Sequence variants of a nanobody against a structural protein

The target was a structural protein, with this sequence: MYAPQTLLIQKKNRTPDGIGGFKFDFEDFTTVKGYIDLASGTDQAVNQNAFIKESTHYAIIPQYVSGITEDMELVDEQGNTYSITYVDDPMGIHHHLEIYLTFKKE

The starting nanobody, numbered sequentially along its chain, was: EVQLVESGGGLVQPGRSLTLSCAASGFAVSDGIMGWYRQAPGKQRELVAAIPDELIKYADSVKGRFTISRDNAKNSIYLQMNSLRPEDTALYYCAAKIFGSPGIQYWGQGTQVTVSS

Here is the predicted structure of the unmutated complex.
Amino acid sequence: MYAPQTLLIQKKNRTPDGIGGFKFDFEDFTTVKGYIDLASGTDQAVNQNAFIKESTHYAIIPQYVSGITEDMELVDEQGNTYSITYVDDPMGIHHHLEIYLTFKKE
Amino acid sequence: EVQLVESGGGLVQPGRSLTLSCAASGFAVSDGIMGWYRQAPGKQRELVAAIPDELIKYADSVKGRFTISRDNAKNSIYLQMNSLRPEDTALYYCAAKIFGSPGIQYWGQGTQVTVSS
């Protein structure tokens, strides 16, 4: 198993802009150690989980961390930013997390 | 090739006991989260019990009556079901979430448990 990298989880905040709309910024939620790889769904995985087809990457967080949600973003050690597509806690047992990601261009 | 094969189901009277077995092949049961689900007619499939190395989870309706266990040498998991009730009647499935295979939960074919007079 390769050494995990430090991953930054950020939440998106919206605040009124004073003219009927909203501003968006990001604040740090937590950091975790984890692994990121390309999401390559098998036919069986795609049949079970349609979100795999829409994800470019996934992260394995080897320990359970509460509070990470799909409206958050993940930043890796290289500064790449990903939208969180789905957060999976397998069988709800709080053993680890499997987080599906879509790479954000720029 | 990953396979899960359940056995040990049957017809039993209320208050009796039954042991289900699930033999895994294609992966080591220590390399995953293993669990038992059940599905009664007309209902959604529900988690009954799950086991990793240091965590065990049970549905509230079976706590104190059911025990999940794992035998790494036989590459199997078990569900000991005591004090069976008619509402435990269901098709019982073995399930696995193998580390390193995100997005896939593997299922066996199921073994029927019927609790009736």

All structures and binding outcomes below are computed predictions, and none has been checked by experiment.

The first variant combined Gly103Met and Tyr106Gln in the binder's CDR3. Gly103 had made a backbone hydrogen bond to target Tyr100, and Tyr106 had grazed target Gln44. The predicted effect was weaker binding than that of the starting design. No reliable bound arrangement emerged. A side chain at position 103 may have disturbed the backbone contact, although either mutation could have been responsible.

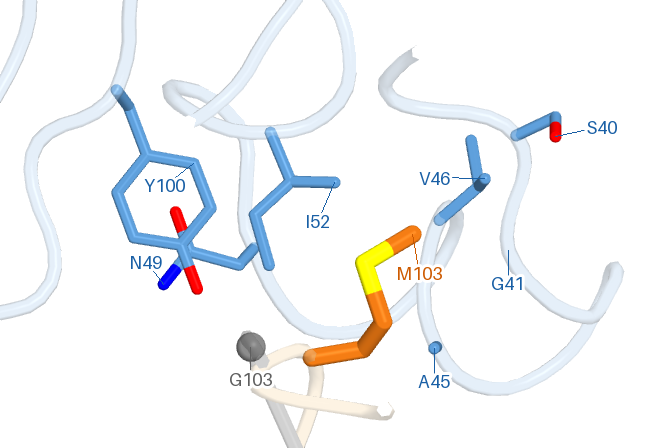
Gly103Met is shown with the old residue in gray, the new one in orange, and target residues including Ala45, Ile52 and Tyr100 in blue. Here and below, any dashes link polar atoms that lie close in one sampled model; the text counts only contacts that most of the models share.

Gly103Thr changed only the glycine that bonded to target Tyr100. It was predicted to weaken binding greatly, and the binder could not be placed with confidence. Glycine permits close backbone approach and unusual turns, and a branched side chain probably interfered with one or both.

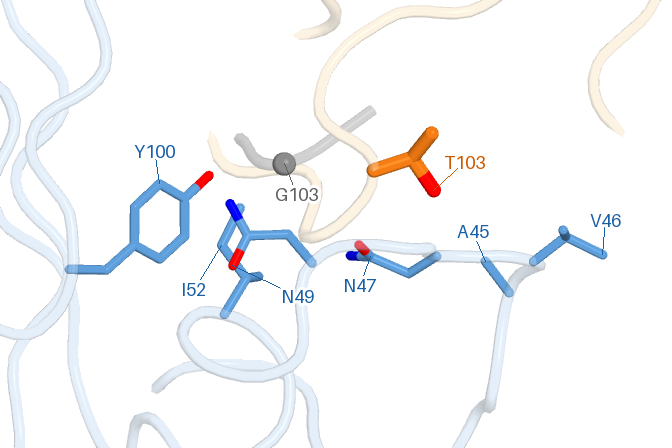
Gly103Thr is shown with target Ala45, Asn49, Ile52 and Tyr100.

Phe99Val and Pro102Ser also lay in CDR3. Phe99 had rested against target His95 and His96, while Pro102 had contacted target Tyr58 and bonded through its backbone to target Tyr100. The pair made the modelled binder far less sticky, with no dependable pose. Loss of aromatic packing, loss of proline's rigidity, or both could account for this.

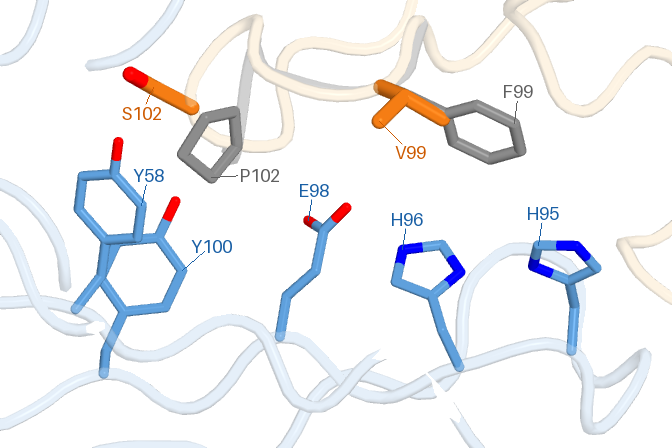
Phe99Val and Pro102Ser are overlaid on the earlier pose, with target Tyr58, His95 and His96.

Ile33Arg in CDR1 was paired with Pro52Ala in CDR2. Both original residues had touched target Ile93 and His95, and Ile33 had also reached target Met91. In the prediction, this looked like a much poorer binder than the starting design. Its contacts could not be assigned. A charged arginine plausibly suited this largely nonpolar patch poorly, but the two effects were not separated.

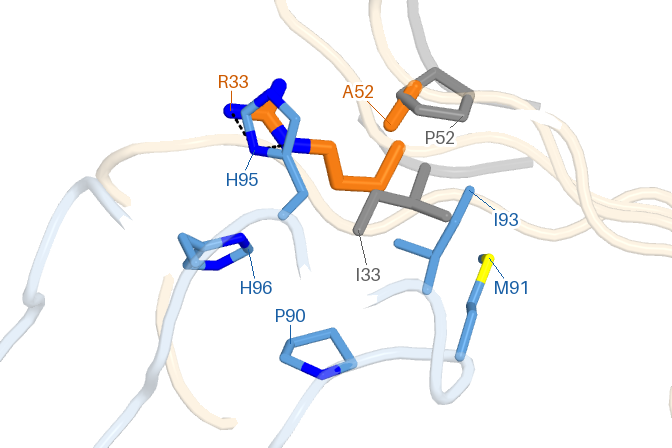
Ile33Arg and Pro52Ala are shown with target Met91, Ile93 and His95.

Lys57Arg in CDR2 came with Gln105Met in CDR3. Lys57 had bonded to the backbone of target Gly92 and leaned on target Ile93, and Gln105 had made a backbone hydrogen bond to target Gln48. Predicted binding showed no clear movement, so the starting design was retained. The new residues preserved these contacts. Binder Met105 and Ala50 gained packing against target Met91 and Ile93, respectively, while binder Leu55 lost target His95, and these small shifts may have cancelled out.

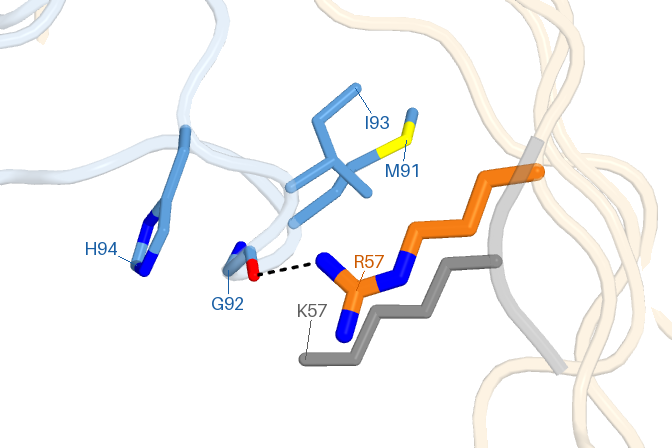
Lys57Arg is shown with target Met91, Gly92, Ile93 and His94.

Gly35Met in CDR1 and Ile51Trp in CDR2 replaced residues that had only brushed target Met91 and Ile93, respectively. The expected effect was much weaker binding. No credible complex was obtained, perhaps because the added bulk crowded the target loop or disturbed the nanobody's own packing.

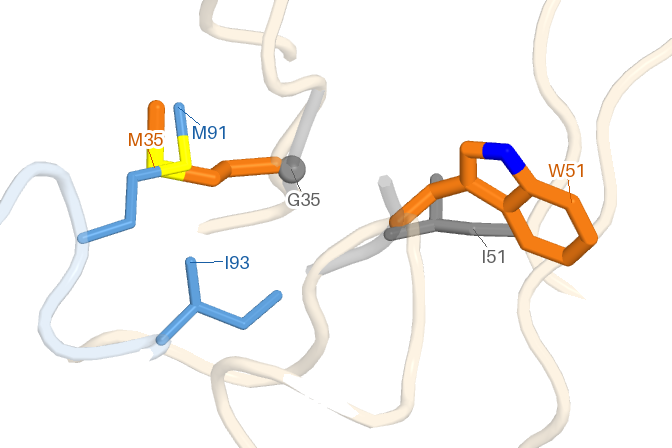
Gly35Met and Ile51Trp are overlaid on the earlier pose, with target Met91 and Ile93.

Ile104Ala and Gln105Ser altered the CDR3 stretch facing a helical part of the target. Ile104 had packed against target Gln44 and Ala45, next to the backbone bond from binder Gln105 to target Gln48. The pair was predicted to weaken binding sharply, and the binding geometry was uncertain. Shortening the isoleucine may have removed useful nonpolar contact, though the serine could also have contributed.

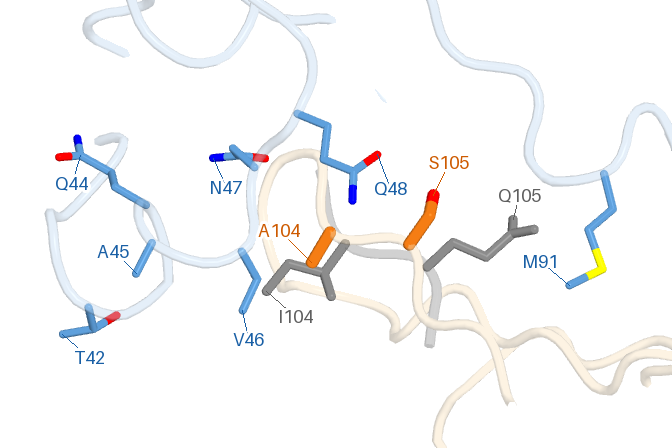
Ile104Ala and Gln105Ser are shown with target Gln44, Ala45 and Gln48.

Lys97Arg and Ser101Gln were introduced together in CDR3. Lys97 had contacted target Pro90 and formed a salt bridge with target Glu98, whereas Ser101 had no consistent partner. This variant looked like a better binder in the prediction and became the best design so far. Arg97 bridged to both target Asp88 and Glu98 and lay against Pro90 and Met91, while binder Gln101 still had no steady contact. Binder Pro102 gained packing on target Glu98, and the bond to target Gln48 was lost. Arginine's broad charged group can span two carboxylates, a plausible explanation, although it was not tested alone.

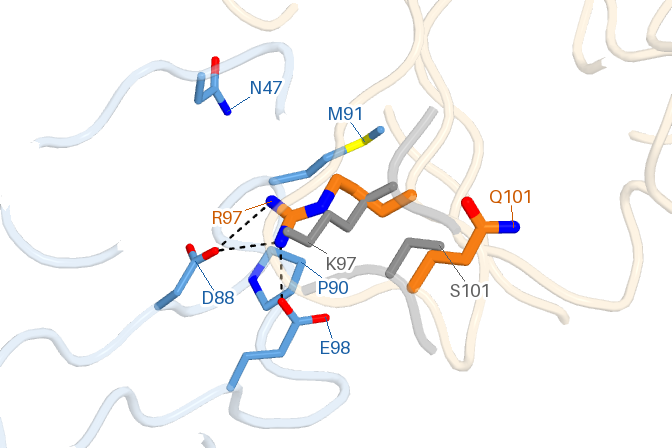
Lys97Arg and Ser101Gln are shown with target Asp88, Pro90, Met91 and Glu98.

On that new background, Arg97Lys reverted the residue bridging target Asp88 and Glu98, and Tyr106Phe changed a CDR3 residue with no stable target contact. Predicted binding went steeply downward, leaving no trustworthy pose. Losing the double salt bridge may have mattered, but the starting design had managed with lysine, so the contacts did not fully explain the drop.

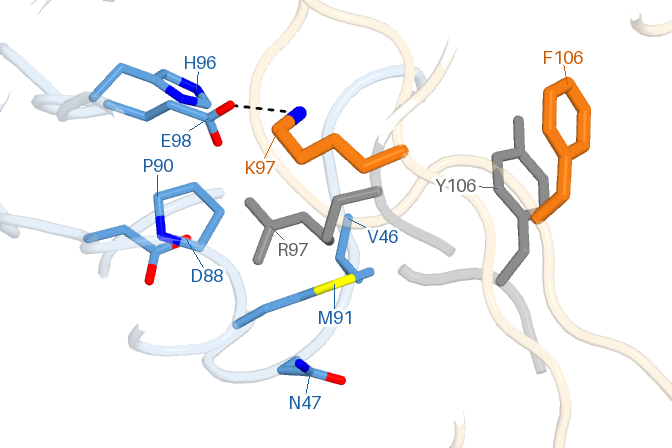
Arg97Lys and Tyr106Phe are shown with target Asp88, Pro90 and Glu98.

Gly35Phe in CDR1 and Ala96Ile in CDR3 enlarged two residues in marginal contact with target Met91. The computed result was far weaker binding than that of the best design so far. The complex could not be modelled reliably, and the result again suggested little spare room near this methionine.

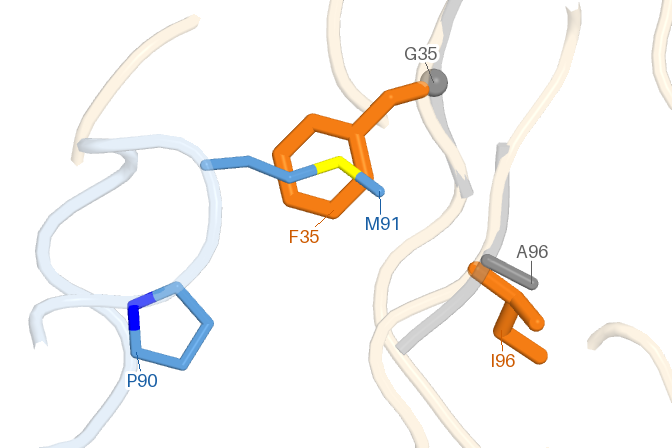
Gly35Phe and Ala96Ile are overlaid on the earlier pose, with target Pro90 and Met91.

Ala96Trp was combined with Pro102Met in CDR3. Ala96 had lightly touched target Met91, and Pro102 had sat against the target strand residues Tyr58, Ile60 and Glu98. The calculations predicted a large loss of binding and gave no settled arrangement. Tryptophan may have been too large, or methionine too flexible to hold the loop as proline had.

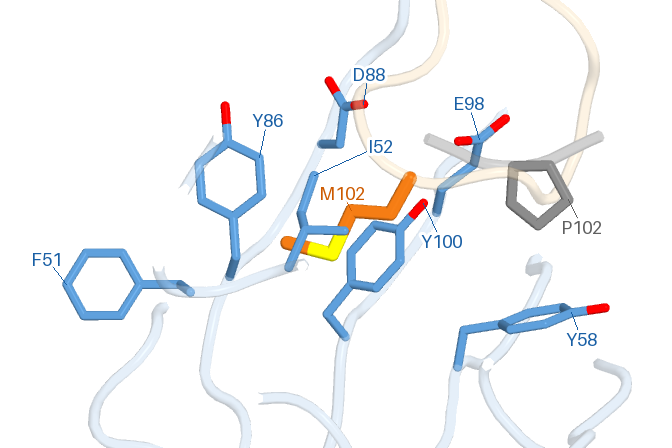
Pro102Met is overlaid on the earlier pose, with target Tyr58, Glu98 and Tyr100.

Gly35Leu and Phe99Gly changed the CDR1 glycine bordering target Met91 and the CDR3 ring lying against target His95 and His96. Together they left the modelled binder much less sticky, without a well-defined interface. Crowding at position 35 and removal of the ring were both plausible causes, each consistent with earlier variants.

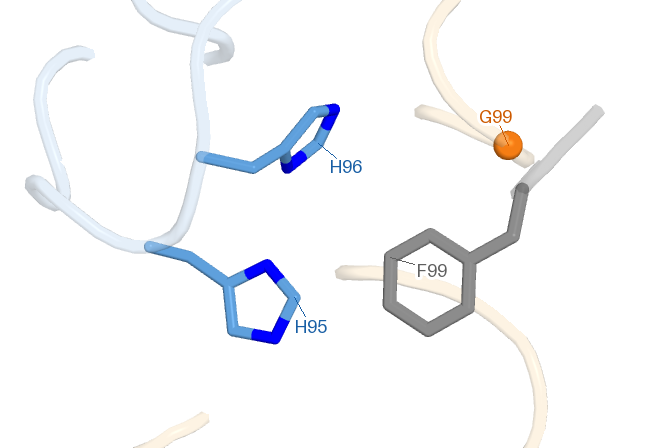
Phe99Gly is overlaid on the earlier pose, with target His95 and His96.

Ala50Met in CDR2 accompanied Gln105Ile in CDR3. Ala50 had packed against target Met91, which Gln105 had only skimmed. Computationally, the variant looked like a far worse binder than the best design so far. Its contacts were unresolved, but a longer side chain at position 50 might have occupied space needed by the target methionine.

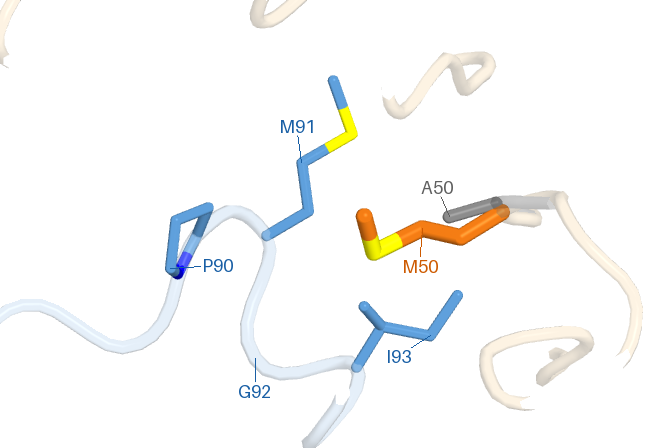
Ala50Met is overlaid on the earlier pose, with target Met91, Gly92 and Ile93.

Ala50Phe replaced the same alanine beside target Met91, and Gly103Leu replaced the CDR3 glycine whose backbone now bonded to target Glu98 and Tyr100. Predicted binding moved sharply downward, and no convincing placement was found. Both positions had again received larger side chains, so crowding at either was a reasonable inference.

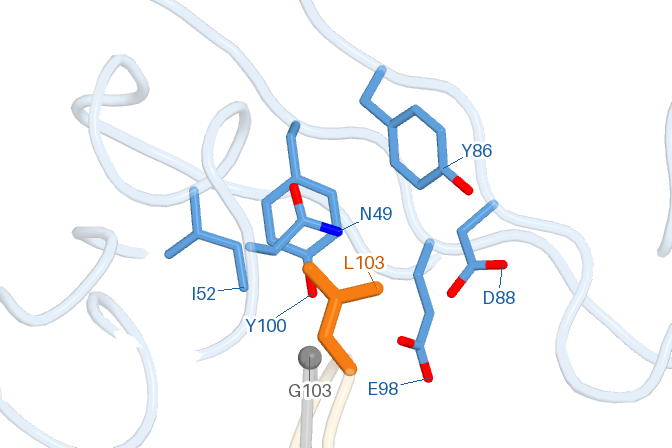
Gly103Leu is shown with target Ile52, Glu98 and Tyr100.

Gly100Ser altered a binder CDR3 residue with no persistent target contact. Its predicted effect was stronger binding, and it was carried forward. Ser100 likewise had no steady partner. Elsewhere, binder Ala50 gained contact with target Ile93, binder Asp53 hydrogen-bonded to target His95, and the backbone bond to target Gln48 returned. Binder Leu55 lost its contact with target His95, and binder Lys57 its bond to target Gly92. Serine may have restricted the loop's shape, but no direct contact explained the gain.

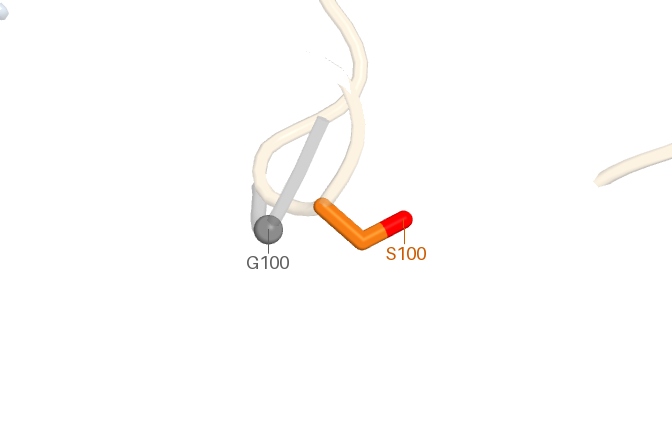
Gly100Ser is shown, with no target residue near enough to draw.

Pro52Ala in CDR2 and Gln105Thr in CDR3 were then tried together. Pro52 had contacted target Ile93 and His95, while Gln105 had touched target Met91 and made the backbone bond to target Gln48. The pair was predicted to strengthen binding and was kept. Ala52 retained only the His95 contact, and Thr105 only the backbone bond. Binder Ile33, Ala50 and Leu55 gained packing against target Pro90, Met91 and Ile93, respectively, while binder Pro102 lost its contacts with target Glu98 and Tyr100. The smaller residues may have let the target loop settle closer, though neither could be credited alone. The result also suggested that Ile33Arg had been the main liability when paired with Pro52Ala.

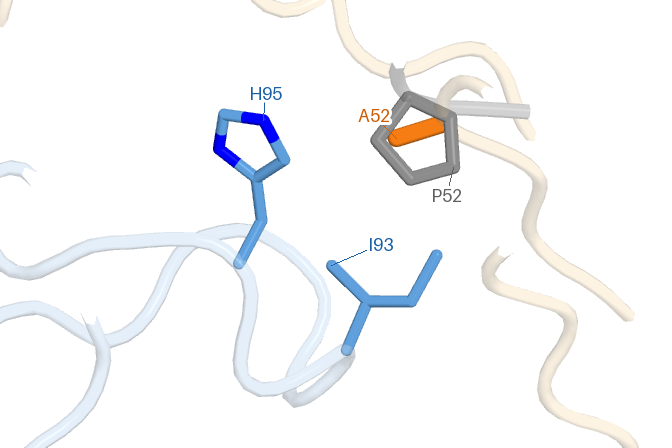
Pro52Ala is shown with target Ile93 and His95.

The best design overall carried Pro52Ala, Lys97Arg, Gly100Ser, Ser101Gln and Gln105Thr. It was predicted to bind far better than the starting design, with moderate confidence in its interface. Its sequence was: EVQLVESGGGLVQPGRSLTLSCAASGFAVSDGIMGWYRQAPGKQRELVAAIADELIKYADSVKGRFTISRDNAKNSIYLQMNSLRPEDTALYYCAARIFSQPGITYWGQGTQVTVSS

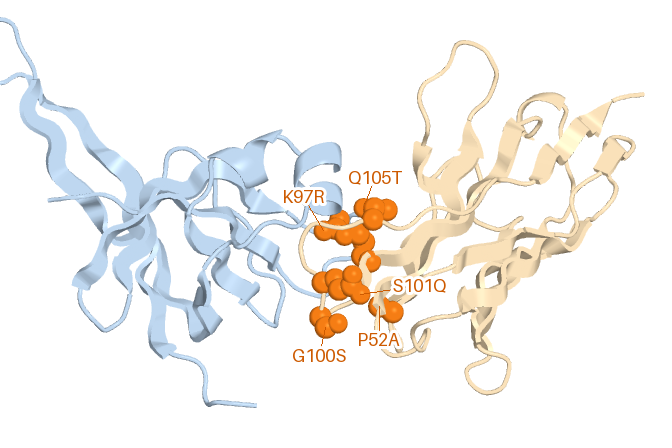
The final complex is shown with the target in pale blue, the binder in pale orange and side chains differing from the start as orange spheres.

Taken together, the predictions favored a close-fitting, mostly nonpolar surface against the target loop from Pro90 to His96. Binder Ile33, framework Tyr37, Leu55 and the small Ala50 and Ala52 supplied it, with aromatic Phe99 against the target histidines and Lys57 donating a hydrogen bond to the target Gly92 backbone. Against the target strands, they favored arginine at binder position 97 for Asp88 and Glu98, proline at 102 for Tyr58 and Ile60, and glycine at 103 for backbone bonds to Glu98 and Tyr100. The target's helical region was met by hydrophobic binder Ile104 and the backbone of Thr105, and serine was preferred to glycine at binder position 100.

The predictions disfavored replacing binder Gly103. On the less certain evidence of paired mutations, they also argued against bulk at binder positions 35, 50, 51 and 96, a positive charge at 33, and giving up Phe99, Pro102 or Ile104.